# Shaping a nanobody against a Butyricimonas N-acetyltransferase

The target is an N-acetyltransferase from Butyricimonas: MAYLYKVESIDDFEDYLKIKSDPTAIQWSGFATAPDPVKLKRHFQHLLDDCFPKGDVLVYLKDEQTGDLMGYDLMTKIDDETIESSGHSILSAHQGKGLGTILFSLLVPFARNLGYKKFTGWISENNIGSIKNVERNGFVKTSESRVVRLEAMDRVDVFYKYECIL

The starting nanobody is: QVQLVESGGGLVQVGGSLRLSCVVSGSIDDLDRVGWYRQAPGKRREMVADIIGRGKLIYAGSVKGRFTISRDNAKKTSYLQMNNVKPEDTGVYYCRLLDEATYWGQGTQVTVSS

Co-folded model of the target and the binder:
Amino acid sequence: MAYLYKVESIDDFEDYLKIKSDPTAIQWSGFATAPDPVKLKRHFQHLLDDCFPKGDVLVYLKDEQTGDLMGYDLMTKIDDETIESSGHSILSAHQGKGLGTILFSLLVPFARNLGYKKFTGWISENNIGSIKNVERNGFVKTSESRVVRLEAMDRVDVFYKYECIL
Amino acid sequence: QVQLVESGGGLVQVGGSLRLSCVVSGSIDDLDRVGWYRQAPGKRREMVADIIGRGKLIYAGSVKGRFTISRDNAKKTSYLQMNNVKPEDTGVYYCRLLDEATYWGQGTQVTVSS
Repeated sequence: MAYLYKVESIDDFEDYLKIKSDPTAIQWSGFATAPDPVKLKRHFQHLLDDCFPKGDVLVYLKDEQTGDLMGYDLMTKIDDETIESSGHSILSAHQGKGLGTILFSLLVPFARNLGYKKFTGWISENNIGSIKNVERNGFVKTSESRVVRLEAMDRVDVFYKYECIL
Repeated sequence: QVQLVESGGGLVQVGGSLRLSCVVSGSIDDLDRVGWYRQAPGKRREMVADIIGRGKLIYAGSVKGRFTISRDNAKKTSYLQMNNVKPEDTGVYYCRLLDEATYWGQGTQVTVSS
């Protein structure tokens, strides 16, 4: 079983560093290497001081039995009715276990309990696994798109906005 | 004190081109996360283009192939090249920097006329 841990203080930074230093996170980050811990901690402090009071939420996905950190989601408040998953991943050591579907099965009621009416996210058209995960959790594809180019890899993906009515 | 100053806005005809510039002044770590957002009357501010790190570029689907974001780290400047503009590109364009905090410029108006 897994649960969501709501990030509340600077004491939660070590797990954030593990997440951002994970090979999966680095691959899609636009940076060639793991982040500088000093710079990352300043960004984390900014989340605590400036973003969370405005309604943003960072959650970690943790194993109930072991306490292992398995993933995260950063939720950004768009307006009084809408919150958006603006970043998430499952750590590479925990992939292949259906945790993406579990993560969103926990995030939907979490977002609803915060009082939001709509929960959104952006998913690459090529990421069939993520599309299936969110569709199982009530998300529907919209017509909004973004084009993401990773120049170092000569790769271009089209992302579509998905939304779930809460 | 960090300041972001946009320039290059104005009136442009449908199908025309315009280049926006954003000069960053003050003490910053880097320009690793810079972007351009826009706001049309009665709508919320929306992302137009972002640069993250060395080469992750994100464009709104509505501007793909028409707009290009770039930056010059030595000049602390971000650019948005707008080509083949359409009436729906009308709005106030804001430059954004995410450094130790989020910084916004005051905005520059772009008006696309037929």

Residues are numbered sequentially along each chain, not by an antibody scheme. The site includes a target strand running from Ser145 to Leu150, a loop containing Gly30 and Phe31, and a helical face bearing Lys39, Arg42, His43 and His46. The binder's CDR2 pairs with the strand through backbone hydrogen bonds and also meets the loop. CDR1 reaches the loop and the helix's basic residues, while CDR3 lies against its histidines.

Every structure and outcome here reflects a computational prediction of the interface, and none comes from an experiment. Each mutant is made from the running best and compared with it.

## The target loop and the CDR2 strand

D32V gives a poorer predicted binder than the starting design. The binder's Val32 rests against target Phe31, as Asp32 did, but the surrounding contacts shift. Binder Asp29 and Asp30 lose their salt bridges to target Arg42 and Lys39, which pair instead with Glu100 and Asp99 of CDR3, and binder Leu98 leaves target His43. The cost may lie in this rearrangement.

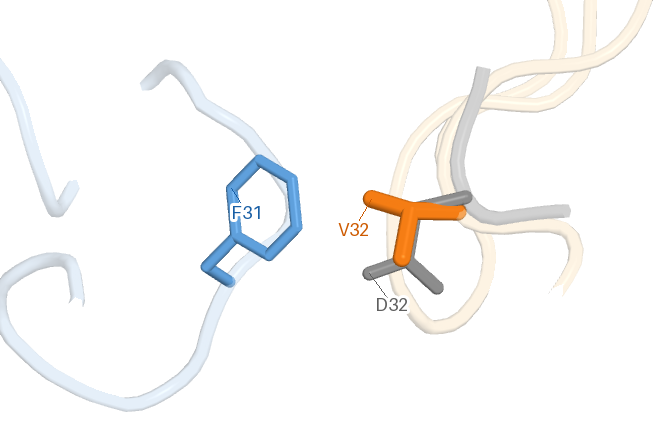
D32V beside target Phe31, with the old side chain in gray, the new one in orange and the target in blue. Only one of the repeated predictions is pictured each time, with dashes for its possible hydrogen bonds; a bond that most other predictions lack is treated as absent in the text.

G55P scores far below the starting design. Binder Gly55 makes a backbone hydrogen bond with target Glu151, whereas the proline mutant cannot be placed reliably on the target. Proline has no amide hydrogen and allows few backbone angles, so it probably cannot follow the path that glycine takes.

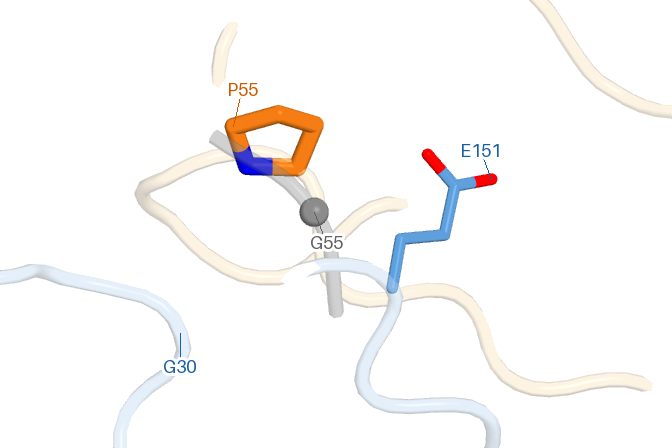
G55P overlaid on the earlier design's pose, near target Gly30 and Glu151.

Y59W is expected to enhance affinity and becomes the running best. Binder Trp59 keeps the tyrosine's backbone hydrogen bond to target Val147 and adds packing against Val147 and Arg149. The larger ring plausibly covers more of the strand's surface. The gain comes even though binder Arg44 now lies near the similarly charged Lys161 of the target.

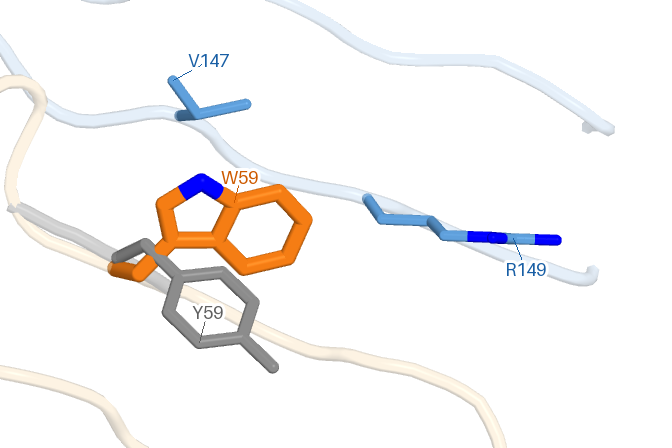
Y59W with target Val147 and Arg149.

With G53R, the design is a far poorer predicted binder. The binder's Gly53 only grazes target Gly30 and Phe31, yet arginine in its place leaves no dependable model of the complex. A residue with little contact can still matter, perhaps because it fits a tight space or lets the backbone turn.

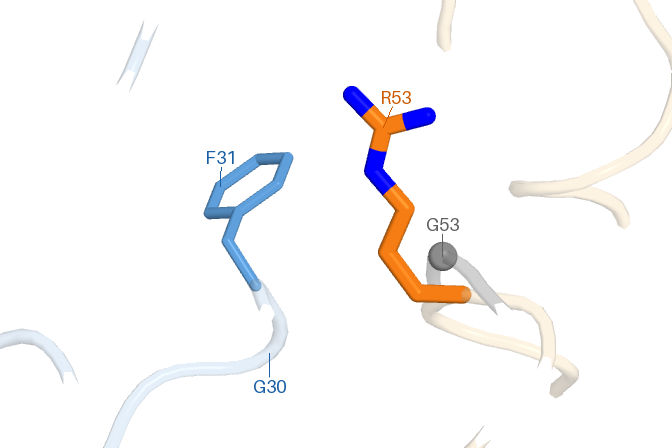
G53R with target Gly30 and Phe31.

L57W scores above the running best and is carried forward with Y59W. Like the leucine, binder Trp57 hydrogen-bonds to target Arg149 through the backbone and packs against it. A flat aromatic ring often suits arginine's guanidinium group, which may explain the gain. Elsewhere, binder Arg44 is no longer close to target Lys161, and binder Lys56 stops packing against target Gly30.

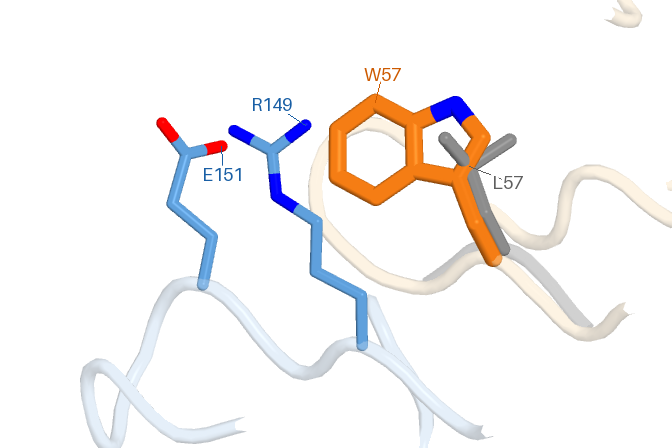
L57W with target Arg149 and Glu151.

G53M is expected to reduce affinity sharply. The light contact of binder Gly53 with the target loop gives way to a complex too uncertain to interpret. Methionine is flexible and neutral, so positive charge alone is unlikely to explain the earlier result with arginine.

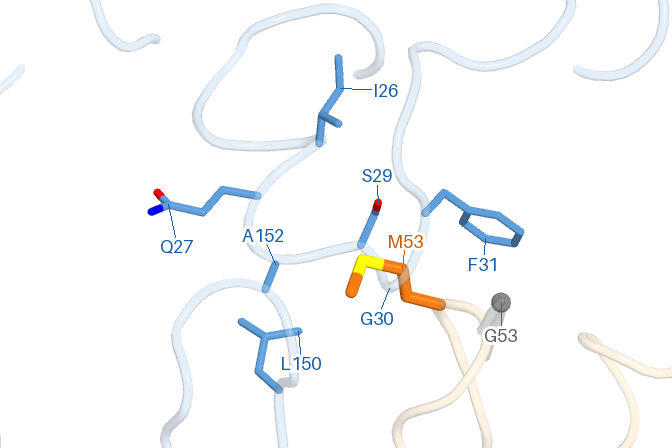
G53M overlaid on the earlier design's pose, among target residues including Ser29, Gly30, Phe31 and Leu150.

I52M scores far below the running best. Binder Ile52 sits against target Phe31, a ring that methionine scarcely reaches. Binder Asp32 and Arg33 also lose their packing on that ring, and binder Asp29 loses its packing on target Lys39. Both side chains are hydrophobic, so the difference probably lies in shape, with branched isoleucine supporting the patch around it.

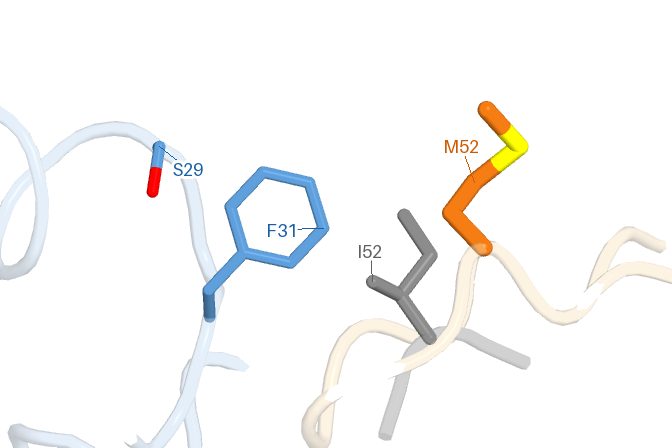
I52M with target Ser29 and Phe31.

## The helical face and neighbouring Phe31

A101G scores level with the running best and is not kept. Removing the methyl group from binder Ala101 nearly ends its contact with target His46, while binder Lys56 regains packing against target Gly30. This CDR3 contact appears to contribute little.

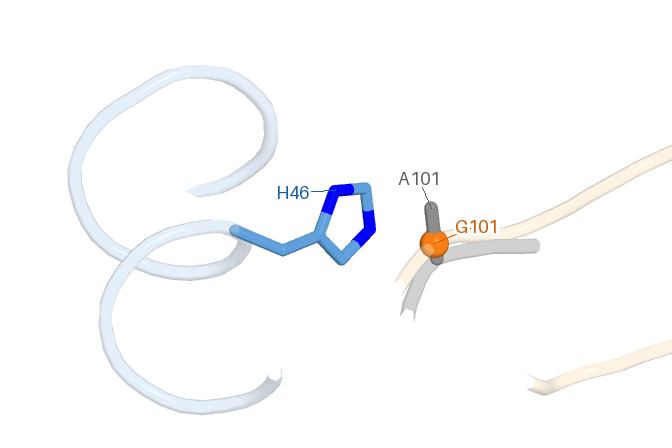
A101G with target His46.

D30I leaves predicted affinity about the same, so the aspartate stays. Binder Asp30 forms a salt bridge with target Lys39, but isoleucine finds no lasting partner. Binder Asp29 also loses its contacts with target Lys39 and Arg42. Asp99 of CDR3 takes over the bridge to the lysine, which may offset these losses.

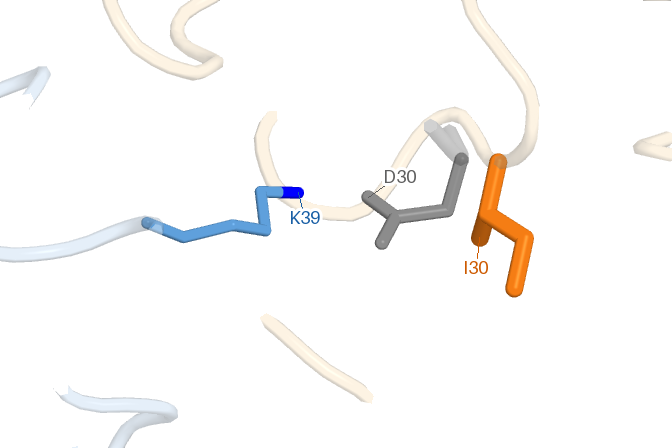
D30I with target Lys39.

R33Y yields a poorer predicted binder. Binder Tyr33 preserves the arginine's packing against target Phe31 and also reaches His43. Binder Asp32 gains a salt bridge to target Lys39, and CDR3 gains hydrogen bonds to target His43 and His46, although binder Asp29 no longer packs against the lysine. These contacts do not explain the decline: a busier interface need not score higher.

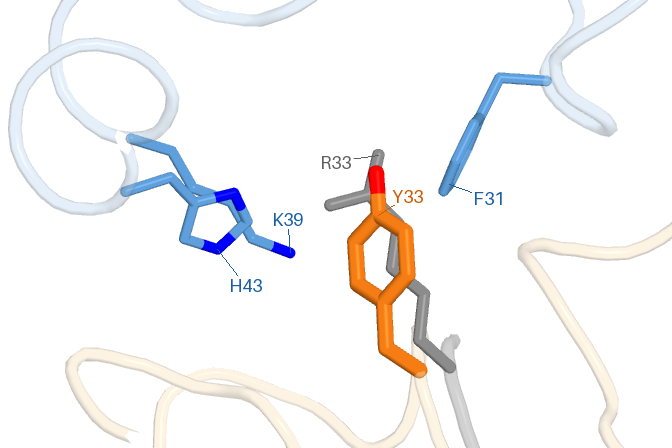
R33Y with target Phe31, Lys39 and His43.

## The paired strand and CDR1

W59P is expected to reduce affinity greatly. Binder Trp59 supplies both a backbone hydrogen bond to target Val147 and packing across Val147 and Arg149. With proline, no convincing arrangement of the complex emerges. Proline removes the aromatic ring and the amide hydrogen together, and it probably disrupts the strand pairing.

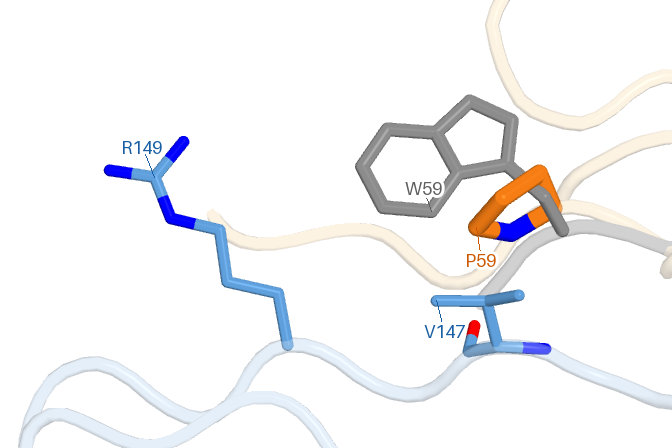
W59P overlaid on the earlier design's pose, beside target Val147 and Arg149.

R33V is neither a better nor a poorer predicted binder, and it is not adopted. The short valine gives up most of binder Arg33's contact with target Phe31. Elsewhere, binder Asp99 pairs with target Lys39, binder Lys56 meets target Gly30, and binder Arg44 approaches target Lys161. Arginine thus seems dispensable here, suggesting that the R33Y penalty comes from introducing tyrosine.

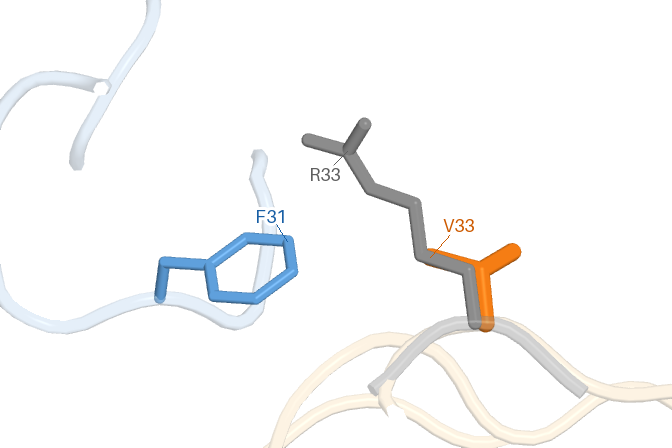
R33V with target Phe31.

D30G makes no appreciable difference to expected affinity, and the running best stands. The salt bridge from binder Asp30 to target Lys39 disappears, and binder Asp29 switches its own bridge from target Arg42 to that lysine. As with D30I, another acidic residue seems able to fill in.

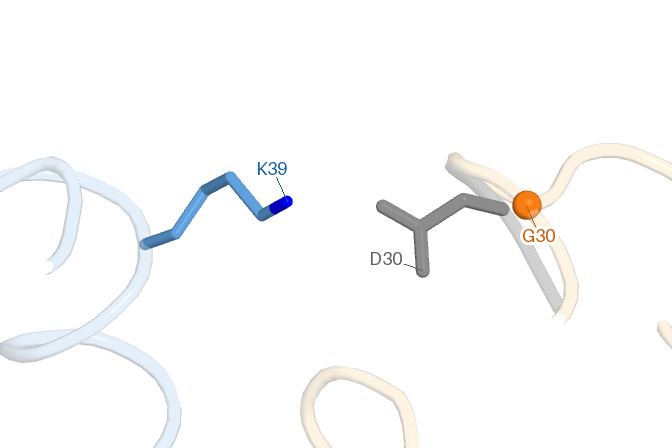
D30G with target Lys39.

## The CDR2 turn and the CDR3 edge

K56I scores below the running best. Binder Lys56 donates a hydrogen bond to the backbone of target Trp28 while lying against Leu150. Isoleucine packs against target Trp28, Gly30 and Leu150, but its side chain cannot make that bond, and binder Ile52 loses its hold on target Phe31. The added nonpolar contact apparently does not repay these losses.

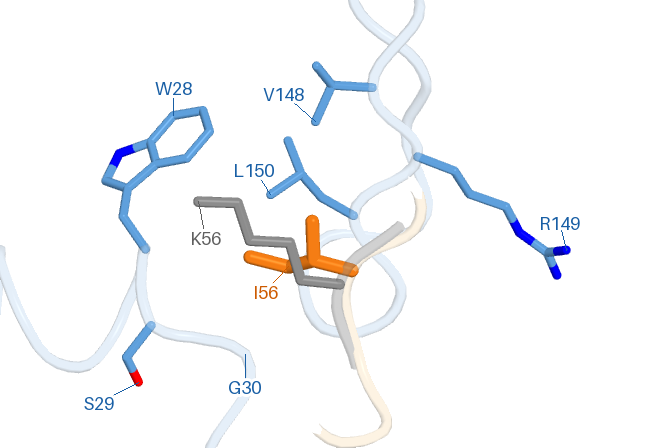
K56I among target residues including Trp28, Gly30 and Leu150.

G53E makes a much poorer predicted binder. Where the binder's glycine brushes target Gly30 and Phe31, glutamate leaves the nanobody's placement unresolved. Positive, neutral and negative replacements all behave alike, which points to crowding or backbone strain.

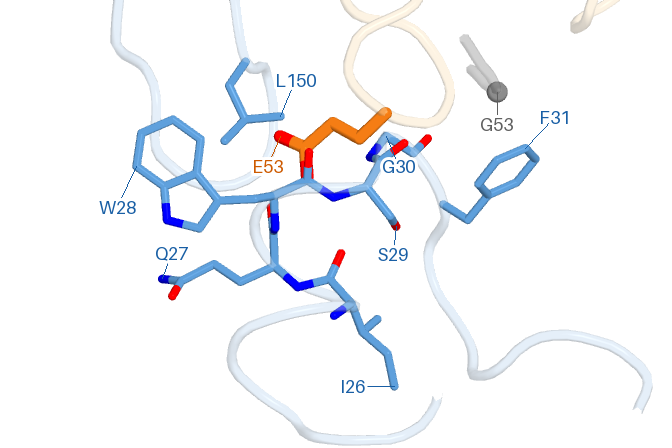
G53E overlaid on the earlier design's pose, among target residues including Trp28, Gly30 and Phe31.

D99N scores on a par with the running best and is not retained. Both aspartate and asparagine at this binder position make only glancing contact with target His43. Binder Asp29 loses its contacts with target Lys39 and Arg42, and binder Arg33 its packing on target Phe31, further suggesting that these CDR1 contacts are secondary.

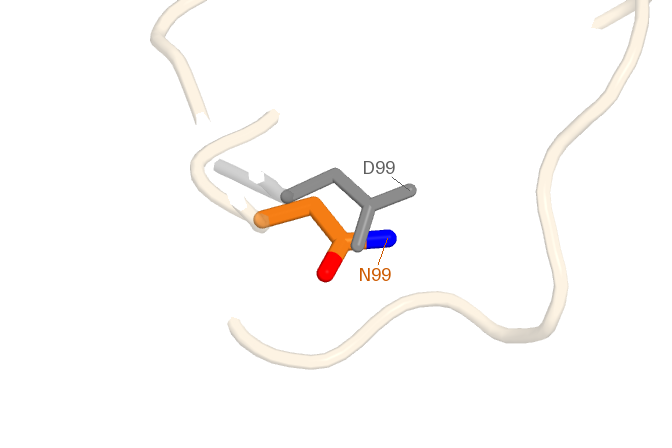
D99N on the binder, with no target residue near enough to be drawn.

For G53Y, predicted affinity falls steeply. The slight contact of binder Gly53 with target Gly30 and Phe31 is replaced by no trustworthy binding geometry. As with arginine, methionine and glutamate, the likely cause is too little room or the loss of glycine's backbone freedom.

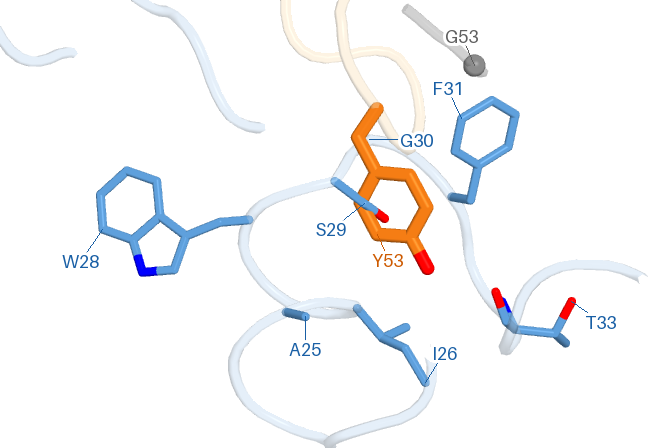
G53Y overlaid on the earlier design's pose, among target residues including Trp28, Gly30, Phe31 and Thr33.

## What the target wants from a binder

The best design overall carries Y59W+L57W and is a better predicted binder than the start, with a confidently modelled interface.

Its sequence is: QVQLVESGGGLVQVGGSLRLSCVVSGSIDDLDRVGWYRQAPGKRREMVADIIGRGKWIWAGSVKGRFTISRDNAKKTSYLQMNNVKPEDTGVYYCRLLDEATYWGQGTQVTVSS

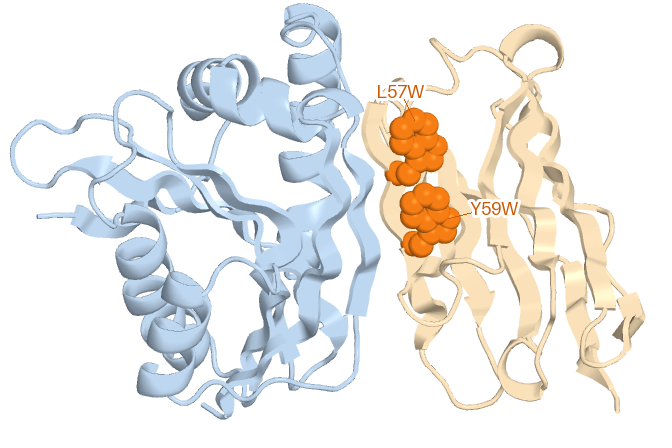
The whole final complex, with the target in pale blue, the binder in pale orange and the side chains of Y59W+L57W as orange spheres.

The predictions favor an interface carried by CDR2, with its backbone paired to the target strand. At binder positions 57 and 59 they favor tryptophan, which preserves the hydrogen bonds while laying broad rings against target Arg149 and, from position 59, Val147. Each of these mutations improves the design in its own step.

Near the target loop, the predictions favor the binder's original residues: branched Ile52 against target Phe31, glycine at positions 53 and 55, and Lys56 as a hydrogen-bond donor to the backbone of target Trp28. Only fairly large replacements are sampled at position 53, and only proline at 55, so tolerance for alanine or serine remains unknown.

The side facing the helix is more forgiving. The mutations tried at binder positions 30, 99 and 101, like valine at 33, bring neither gain nor loss, though valine at 32 and tyrosine at 33 are disfavored. Isoleucine at 56 also carries a cost. The predictions weigh most heavily against proline at binder positions 55 or 59, methionine at 52, and a bulky side chain at 53, whatever its charge.